Engineer: The target is a siderophore-interacting protein from Streptosporangiales.

Target sequence: MARTMRDRLFGKYAMEGTVTVAEQVTSAMRRIRLETSQPVAFPYTPGQPVRIQLKDPLSVLGLLRPADTLRTYTIWDLDPARTAIELRIHLYDGDGIGLTWARAARPRNRVTFW

Starting nanobody, numbered sequentially along the chain: QVQLQESGGGLVQAGGSLRLSCAASGSTSNIVLMDWDRQAPGKQRELVATISSDGYISYADSVKGRFTISRDNAKNTVYLQMNSLKPEDTAVYYCNAQAFINKFSSEDYWGQGTQVTVSS

The two are predicted to dock like this:
Amino acid sequence: MARTMRDRLFGKYAMEGTVTVAEQVTSAMRRIRLETSQPVAFPYTPGQPVRIQLKDPLSVLGLLRPADTLRTYTIWDLDPARTAIELRIHLYDGDGIGLTWARAARPRNRVTFW
Amino acid sequence: QVQLQESGGGLVQAGGSLRLSCAASGSTSNIVLMDWDRQAPGKQRELVATISSDGYISYADSVKGRFTISRDNAKNTVYLQMNSLKPEDTAVYYCNAQAFINKFSSEDYWGQGTQVTVSS
């Protein structure tokens, strides 16, 4: 039942992405590339945000504060086949879930995004 | 289902080289990432090198400049060329393939491992 509720909580475009690149571009910039099993379904415009689910939306926190389970990032690039998105994430001072994820992400990690 | 078979391990002197192979079979078209991990006795398994289906490569800091990962798509085989080997590279080396099940999920498949022993 938790999987069914998660399916209802995610938008029509939600997909799993695999981290295939996670590296420092500069001391303050992280490059993360997400690959998908099929072309992303959402409409794309340069500079468009993408939502990444970083905590369980069905946990106690997720049920009480759903917005605190995700972070929004700007798509830096979408490949021509639309099966990979590139993110460039600025690593400012802080330890919120988005920065923690961006610093810790490694190849083989998985996220749901839309 | 993906099956993985590693080969190429063995005993080598420090400073020497080995080339590991990982042959993938089964449902290989859904593979998004293949990688090499290693596990020394009494230590945690660690990621060594990755190669994505579209050719992106990454390395652990401890092996950069000494190891090279590559792929032969026609053979569904990934290689790890290990040069300038050190005793601390001694470990069982495992191949992993991550393959999509559908747009919401993927699974990891592991080989059985191949022993690499580097003597001083």

Analyst: All structures and binding outcomes here are computed, not measured.

Engineer: The first round makes Asp35Gln and Ser105Asn in the nanobody. Asp35 in CDR1 salt-bridges target Arg108, while Ser105 in CDR3 grazes target Glu16. Is binding lost?

Analyst: Yes, predicted binding declines sharply, and no reliable pose emerges. Removing the charge that pairs with target Arg108 is a plausible cause.

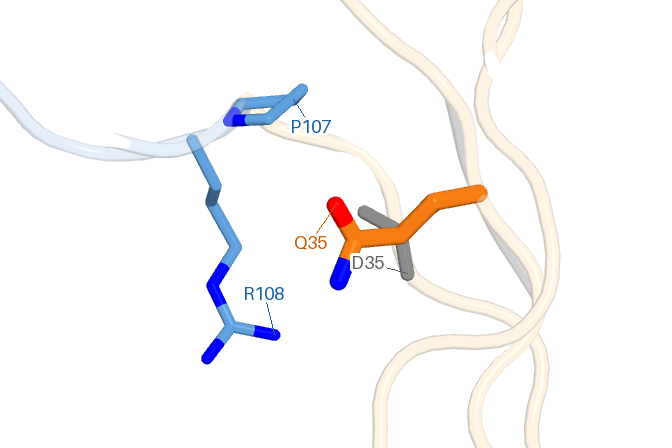
Asp35Gln near target Pro107 and Arg108, with old side chains gray, new ones orange and target residues blue. Here and below, any dashes link polar atoms that lie close in one sampled model; the discussion ignores those that don't recur across predictions.

Engineer: Next come Asp35Glu, at that same salt bridge, and Tyr56Gln in CDR2, where tyrosine contacts target Val21 and Arg33. Would this improve our hit?

Analyst: Yes, a predicted improvement, and it becomes the current lead. The longer glutamate reaches both target Arg106 and Arg108, although nanobody Asp37 loses its bridge to the latter. Gln56 moves its hydrogen bond from target Arg33 to Arg31. Either mutation could be responsible.

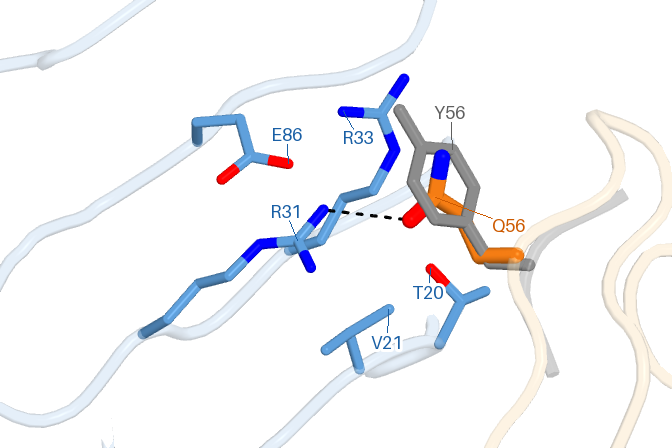
Tyr56Gln near target Val21, Arg31 and Arg33.

Engineer: Take Glu35Asp, Phe100Tyr, Ser105Met and Asp108Glu. Glu35 bridges target Arg106 and Arg108, Phe100 lies against target Thr36 and Ser37, Ser105 is peripheral, and Asp108 bridges target Arg108 and Arg110. Is affinity better?

Analyst: No, predicted affinity is poorer. Tyr100 adds hydrogen bonds and Glu108 keeps its bridges, but the shorter Asp35 misses target Arg106, which may outweigh the gains.

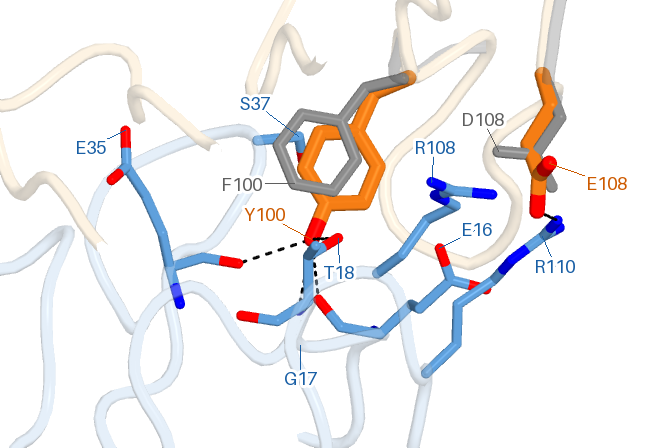
Phe100Tyr and Asp108Glu near target Glu16, Thr18, Arg108 and Arg110.

Engineer: Consider Ser52Asn, Asp54Asn, Phe104Asn and Ser106Arg. Ser52 hydrogen-bonds to target Glu35, Asp54 bridges target Arg33, Phe104 touches target Met1 and Arg6, and Ser106 bonds to target Glu16 and Arg110. Stronger or weaker?

Analyst: Predicted to be much weaker, without a dependable pose. Arginine may be too bulky for the serine's place beside target Arg110.

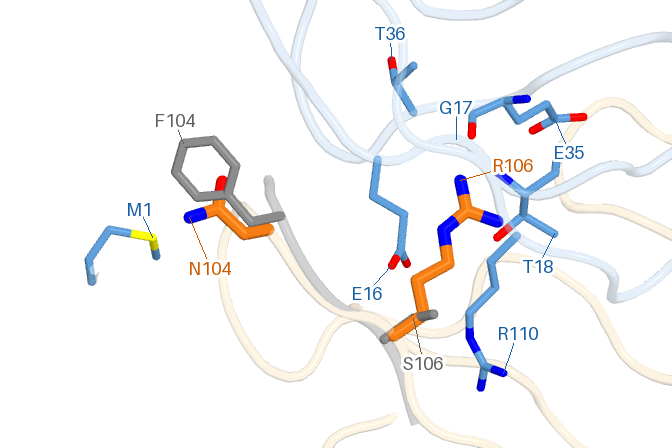
Ser106Arg and Phe104Asn laid onto the earlier pose, near target Met1, Glu16 and Arg110.

Engineer: Judge Glu35Gln, Ser52Asp, Asn102Leu and Ser105Arg. Glu35 holds the target's arginine pair and Ser52 bonds to the target's own Glu35; the others hardly make contact. Does binding drop?

Analyst: Yes, it drops steeply in the prediction, leaving the pose uncertain. Gln35 cannot form salt bridges, and Asp52 would face another acid; both probably hurt.

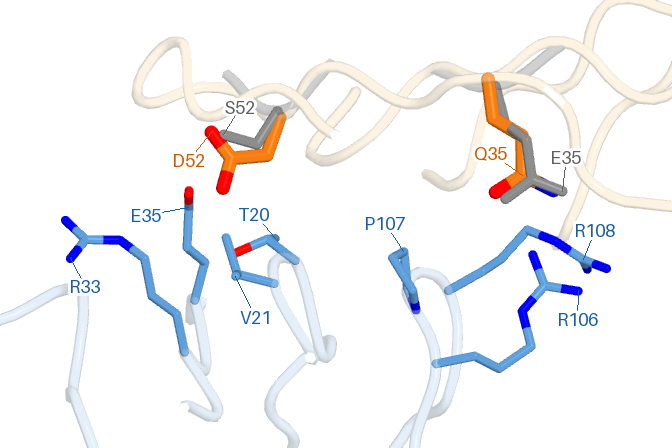
Glu35Gln and Ser52Asp laid onto the earlier pose, near target Glu35, Arg106 and Arg108.

Engineer: Ser52Glu and Asp54Gln change CDR2 residues touching target Thr20, Arg33 and Glu35. Is binding lost?

Analyst: Yes, modelled binding declines greatly, with no settled pose. Every replacement of Ser52 so far is larger, so crowding may be involved alongside charge repulsion.

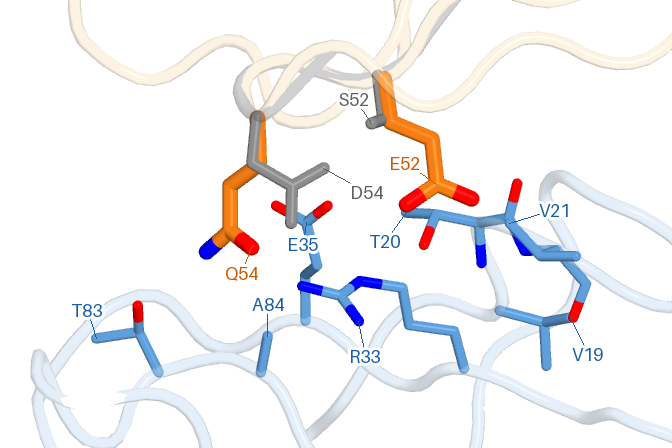
Asp54Gln and Ser52Glu laid onto the earlier pose, near target Thr20, Arg33 and Glu35.

Engineer: Glu35Asp and Phe100Trp alter the arginine bridges and the ring against target Thr36 and Ser37. Would swapping to this variant help?

Analyst: No, a predicted setback. Trp100 extends to target Glu16 and Gly17, but nanobody Lys103 loses its backbone bond to target Glu16. Asp35 again falls short of target Arg106, a likely cost.

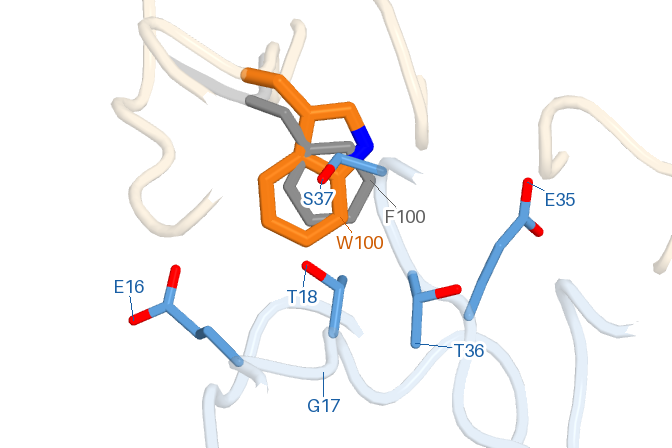
Phe100Trp near target Glu16, Gly17, Thr36 and Ser37.

Engineer: Now Leu33Ile, Gln56Leu, Asn96Val and Ser106Asp. Leu33 rests against target Thr20, Pro107 and Arg108, and Asn96 also meets that arginine. Gln56 bonds to target Arg31, and Ser106 to target Glu16. Is affinity better?

Analyst: No, computed affinity is far poorer, and no pose is trustworthy. Leu56 cannot make the side-chain hydrogen bond and Asp106 may repel target Glu16, though neither is tested alone.

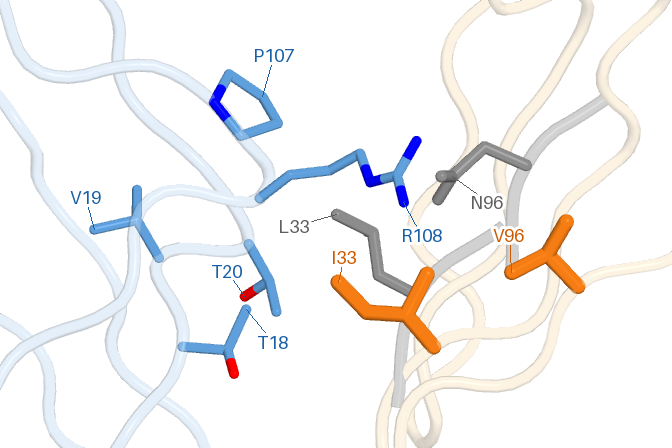
Leu33Ile and Asn96Val near target Thr20, Pro107 and Arg108.

Engineer: What of Asp54Lys and Gln98Arg? Asp54 bridges target Arg33 but sits near acidic target Glu35. Gln98 in CDR3 bonds to target Thr18 and the Arg108 backbone. Does binding strengthen or weaken?

Analyst: It is predicted to strengthen, making this the current lead. Lys54 bridges target Asp79 and bonds to target Thr83, and it probably relieves the repulsion between acids. Arg98 keeps the glutamine's hydrogen bonds despite lying near target Arg108 and Arg110, so its contacts show no obvious gain.

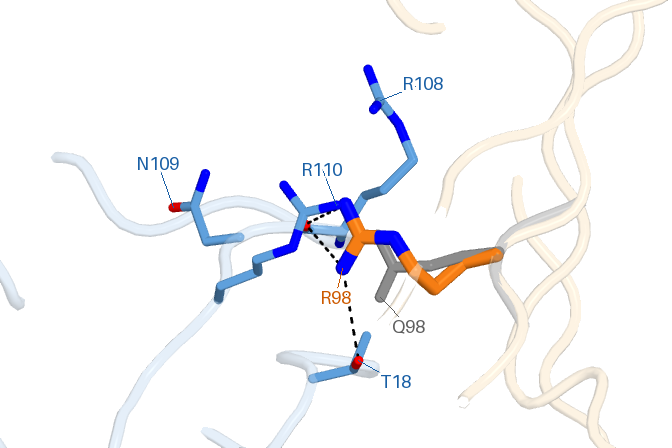
Gln98Arg near target Thr18, Arg108 and Arg110.

Engineer: Judge Leu33Ile, Lys54Ser, Gln56Trp and Arg98Met. The old residues contact target Pro107, Asp79, Arg31 and Thr18, respectively. Does binding drop?

Analyst: Yes, predicted binding drops heavily, with no credible pose. Serine cannot bridge target Asp79, and methionine cannot replace the arginine's hydrogen bonds, so several losses may combine.

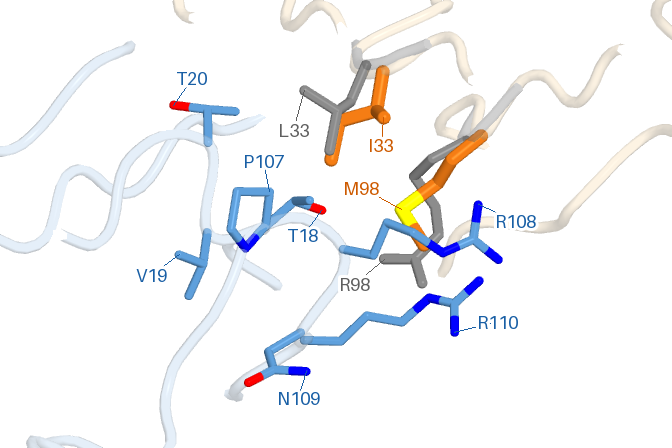
Leu33Ile and Arg98Met near target Thr18, Pro107 and Arg108.

Engineer: Next are Ser53Arg, Ser58Asp, Arg98Asn and Phe104Leu. Arg98 bonds to target Thr18 and Arg108; the rest only skim the target. Is binding lost?

Analyst: Yes, it declines sharply in the model. Arg53 bonds to the target Thr36 backbone, Asp58 meets target Pro107, and Leu104 meets target Ala14 and Met15. However, Asn98 keeps only target Thr18, perhaps being too short to reach further.

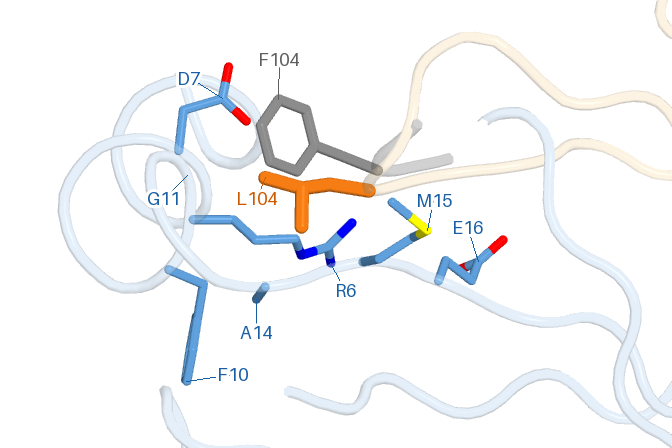
Phe104Leu near target Ala14 and Met15.

Engineer: Gln56Tyr and Ser106Thr replace residues bonded to target Arg31 and to target Glu16 and Arg110, respectively. Would this improve our hit?

Analyst: No, a large predicted setback, with the pose unresolved. Tyrosine may forfeit the bond to target Arg31, but the starting design accommodates it, so the size of the fall is unexplained.

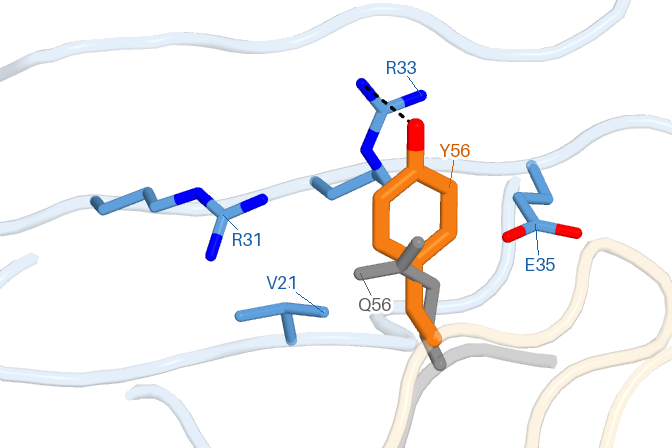
Gln56Tyr near target Val21, Arg31 and Arg33.

Engineer: Take Thr50Ile and Ser58Asp in CDR2. Thr50 lies against target Pro107, which Ser58 brushes. Is affinity better?

Analyst: No, predicted affinity is much poorer. Ile50 still touches target Pro107, but nanobody Leu33 and Leu47 lose it. Extra bulk, or a charge beside this nonpolar patch, may disturb the fit.

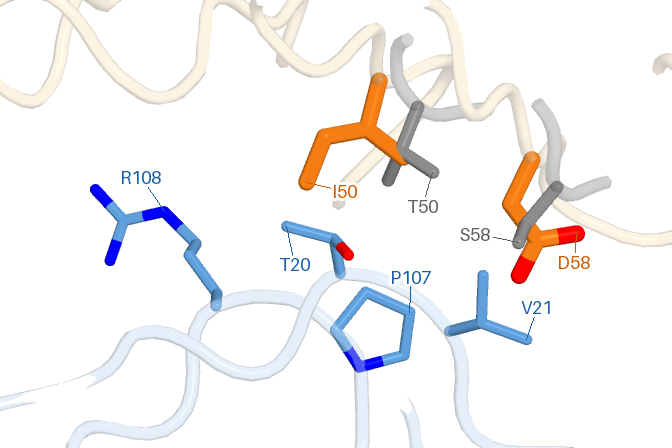
Thr50Ile and Ser58Asp near target Thr20, Val21 and Pro107.

Engineer: Glu35Asp and Ser106Thr change the bridges to target Arg106 and Arg108 and the bonds to target Glu16 and Arg110. Stronger or weaker?

Analyst: Predicted to be weaker. Thr106 preserves the serine's hydrogen bonds, whereas Asp35 loses target Arg106. That recurring loss suggests that length matters at nanobody position 35, as well as charge.

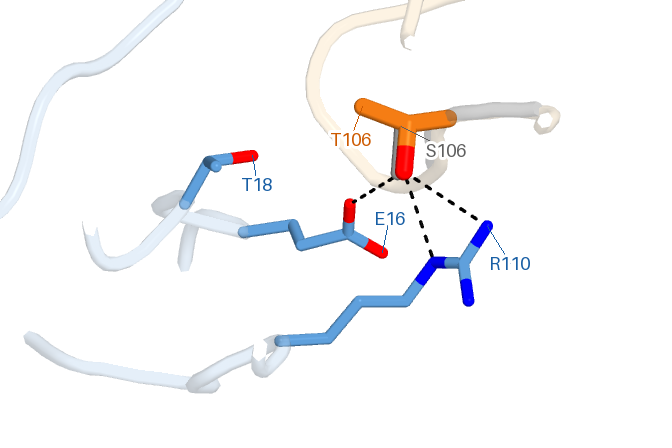
Ser106Thr near target Glu16, Thr18 and Arg110.

Engineer: Judge Leu33Ala and Arg98Leu. Leu33 covers target Thr20, Pro107 and Arg108, and Arg98 bonds to target Thr18 and Arg108. Does binding drop?

Analyst: Yes, computed binding drops a long way. Ala33 makes no lasting contact, and Leu98 stays against the target without hydrogen bonds. Both losses probably contribute.

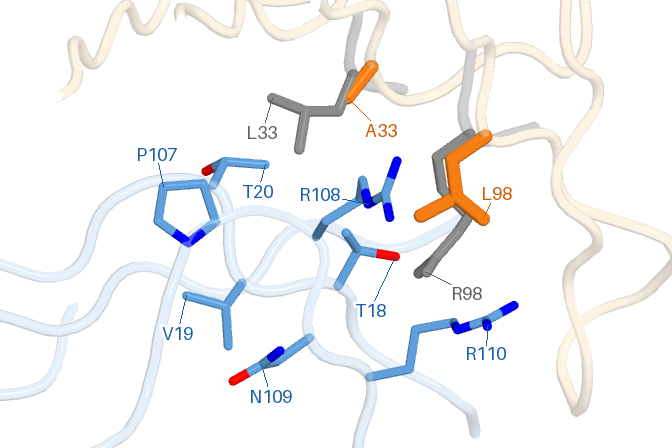
Arg98Leu and Leu33Ala near target Thr18, Thr20, Pro107 and Arg108.

Engineer: Consider Val32Tyr, Phe100Gln, Ser105Asp and Ser106Arg. Val32 touches target Thr18, Phe100 covers target Glu35 through Ser37, Ser105 grazes target Glu16, and Ser106 bonds to it. Is binding lost?

Analyst: Yes, predicted binding declines severely and the pose changes. Gln100 has no stable partner, and the others only brush a different surface, including target Thr72 and His90. Larger residues at nanobody positions 32 and 106 may not fit the original site.

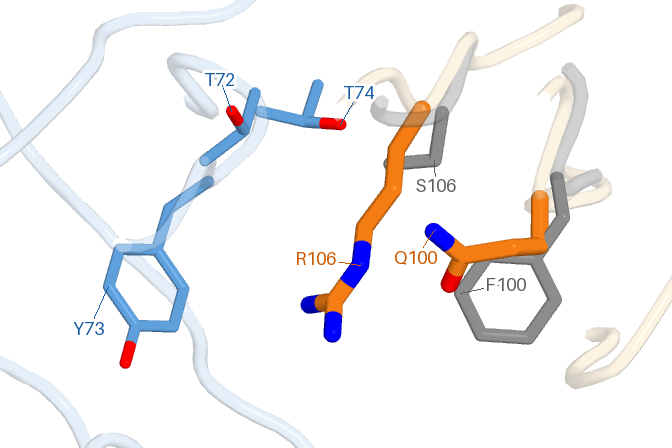
Ser106Arg and Phe100Gln near target Thr72, Tyr73 and Thr74, with the old binder laid onto the new pose.

Engineer: Now Gln56Lys, Ser58Ile, Arg98Trp and Phe104Ser. Gln56 bonds to target Arg31 and Arg98 to target Thr18 and Arg108; the others touch lightly. Would swapping help?

Analyst: No, a major predicted setback, with no convincing pose. Lys56 would face target arginines, and a rigid tryptophan may fit poorly where Arg98 lies.

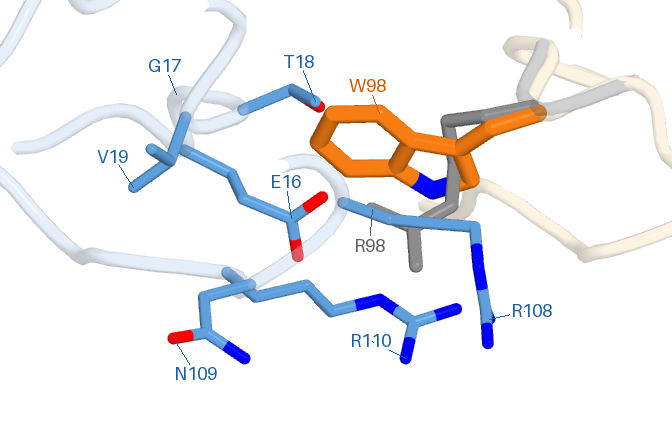
Arg98Trp laid onto the earlier pose, near target Thr18, Arg108 and Arg110.

Engineer: Take Ser52Tyr, Gln56Tyr, Arg98Trp and Asp108Glu. The old residues bond to target Glu35, Arg31, Thr18 and Arg110, respectively. Is affinity better?

Analyst: No, modelled affinity is far poorer, and placement is unreliable. Glu108 keeps its bridges in an earlier round, so crowding by the aromatic rings is the likelier cause.

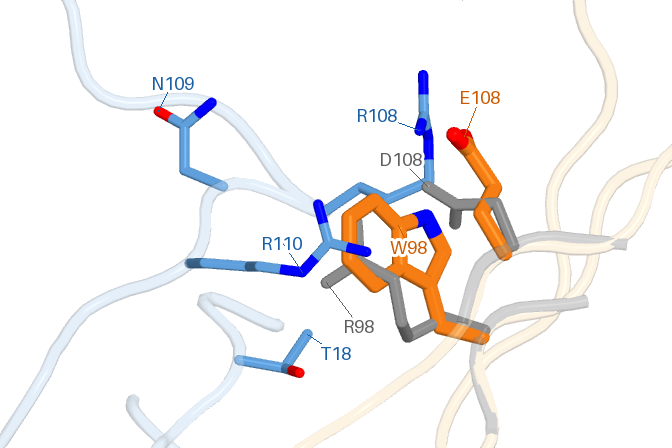
Arg98Trp and Asp108Glu laid onto the earlier pose, near target Thr18, Arg108 and Arg110.

Engineer: What of Ser53Lys, Ser58Thr, Phe104Trp and Glu107Pro? The old residues only graze the target, near Glu35, Pro107, Ala14 and Arg110, respectively. Does binding strengthen or weaken?

Analyst: It is predicted to strengthen, giving a new lead. Trp104 nestles among target Arg3, Arg6, Phe10, Ala14, Met15 and Thr112 and hydrogen-bonds to target Asp7, which nanobody Lys103 now bridges. Thr58 settles against target Val21 and Pro107, while Lys53 and Pro107 of the nanobody make little or no contact. The large ring probably helps most, though no variant isolates it.

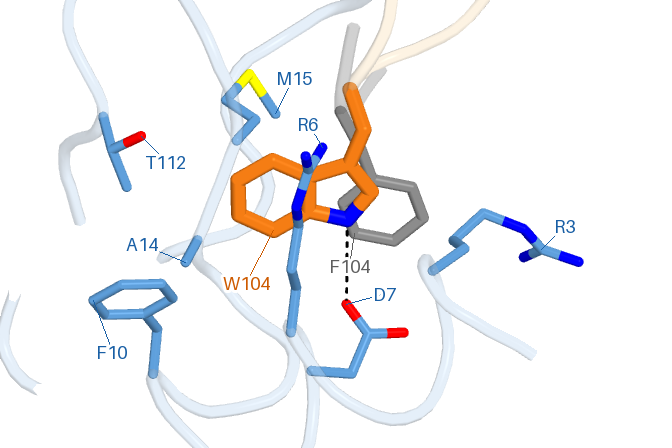
Phe104Trp near target Arg6, Asp7, Phe10 and Met15.

Engineer: Which design is best overall?

Analyst: That last one, predicted to bind far better than the start, with a confidently modelled interface. It carries Asp35Glu, Ser53Lys, Asp54Lys, Tyr56Gln, Ser58Thr, Gln98Arg, Phe104Trp and Glu107Pro.

Final sequence: QVQLQESGGGLVQAGGSLRLSCAASGSTSNIVLMEWDRQAPGKQRELVATISKKGQITYADSVKGRFTISRDNAKNTVYLQMNSLKPEDTAVYYCNARAFINKWSSPDYWGQGTQVTVSS

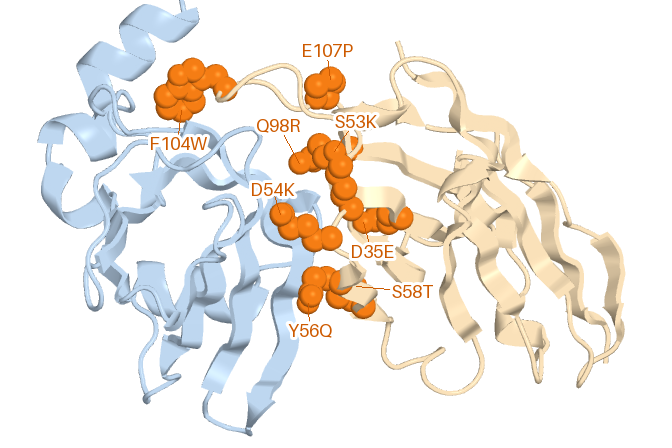
The final complex, with the target pale blue, the binder pale orange and side chains that differ from the start as orange spheres.

Engineer: What does this target want from a binder?

Analyst: The predictions favor acids against its arginines: glutamate at nanobody position 35 for target Arg106 and Arg108, and an acid at 108 for target Arg108 and Arg110. They favor lysine at 54 for target Asp79, and long hydrogen-bonding side chains at 56 and 98. Leu33, Thr50 and Thr58 of the nanobody cover target Pro107, its Phe100 covers target Thr36 and Ser37, and its Lys103 and Trp104 engage the target's N-terminal helix. Small hydroxyl side chains suit nanobody positions 52 and 106.

The predictions disfavor shortening or neutralizing nanobody Glu35, enlarging Ser52, putting a charge at 106 or an acid at 58, shrinking Leu33, and making 98 hydrophobic. Every round combines mutations, so each of these preferences remains an inference.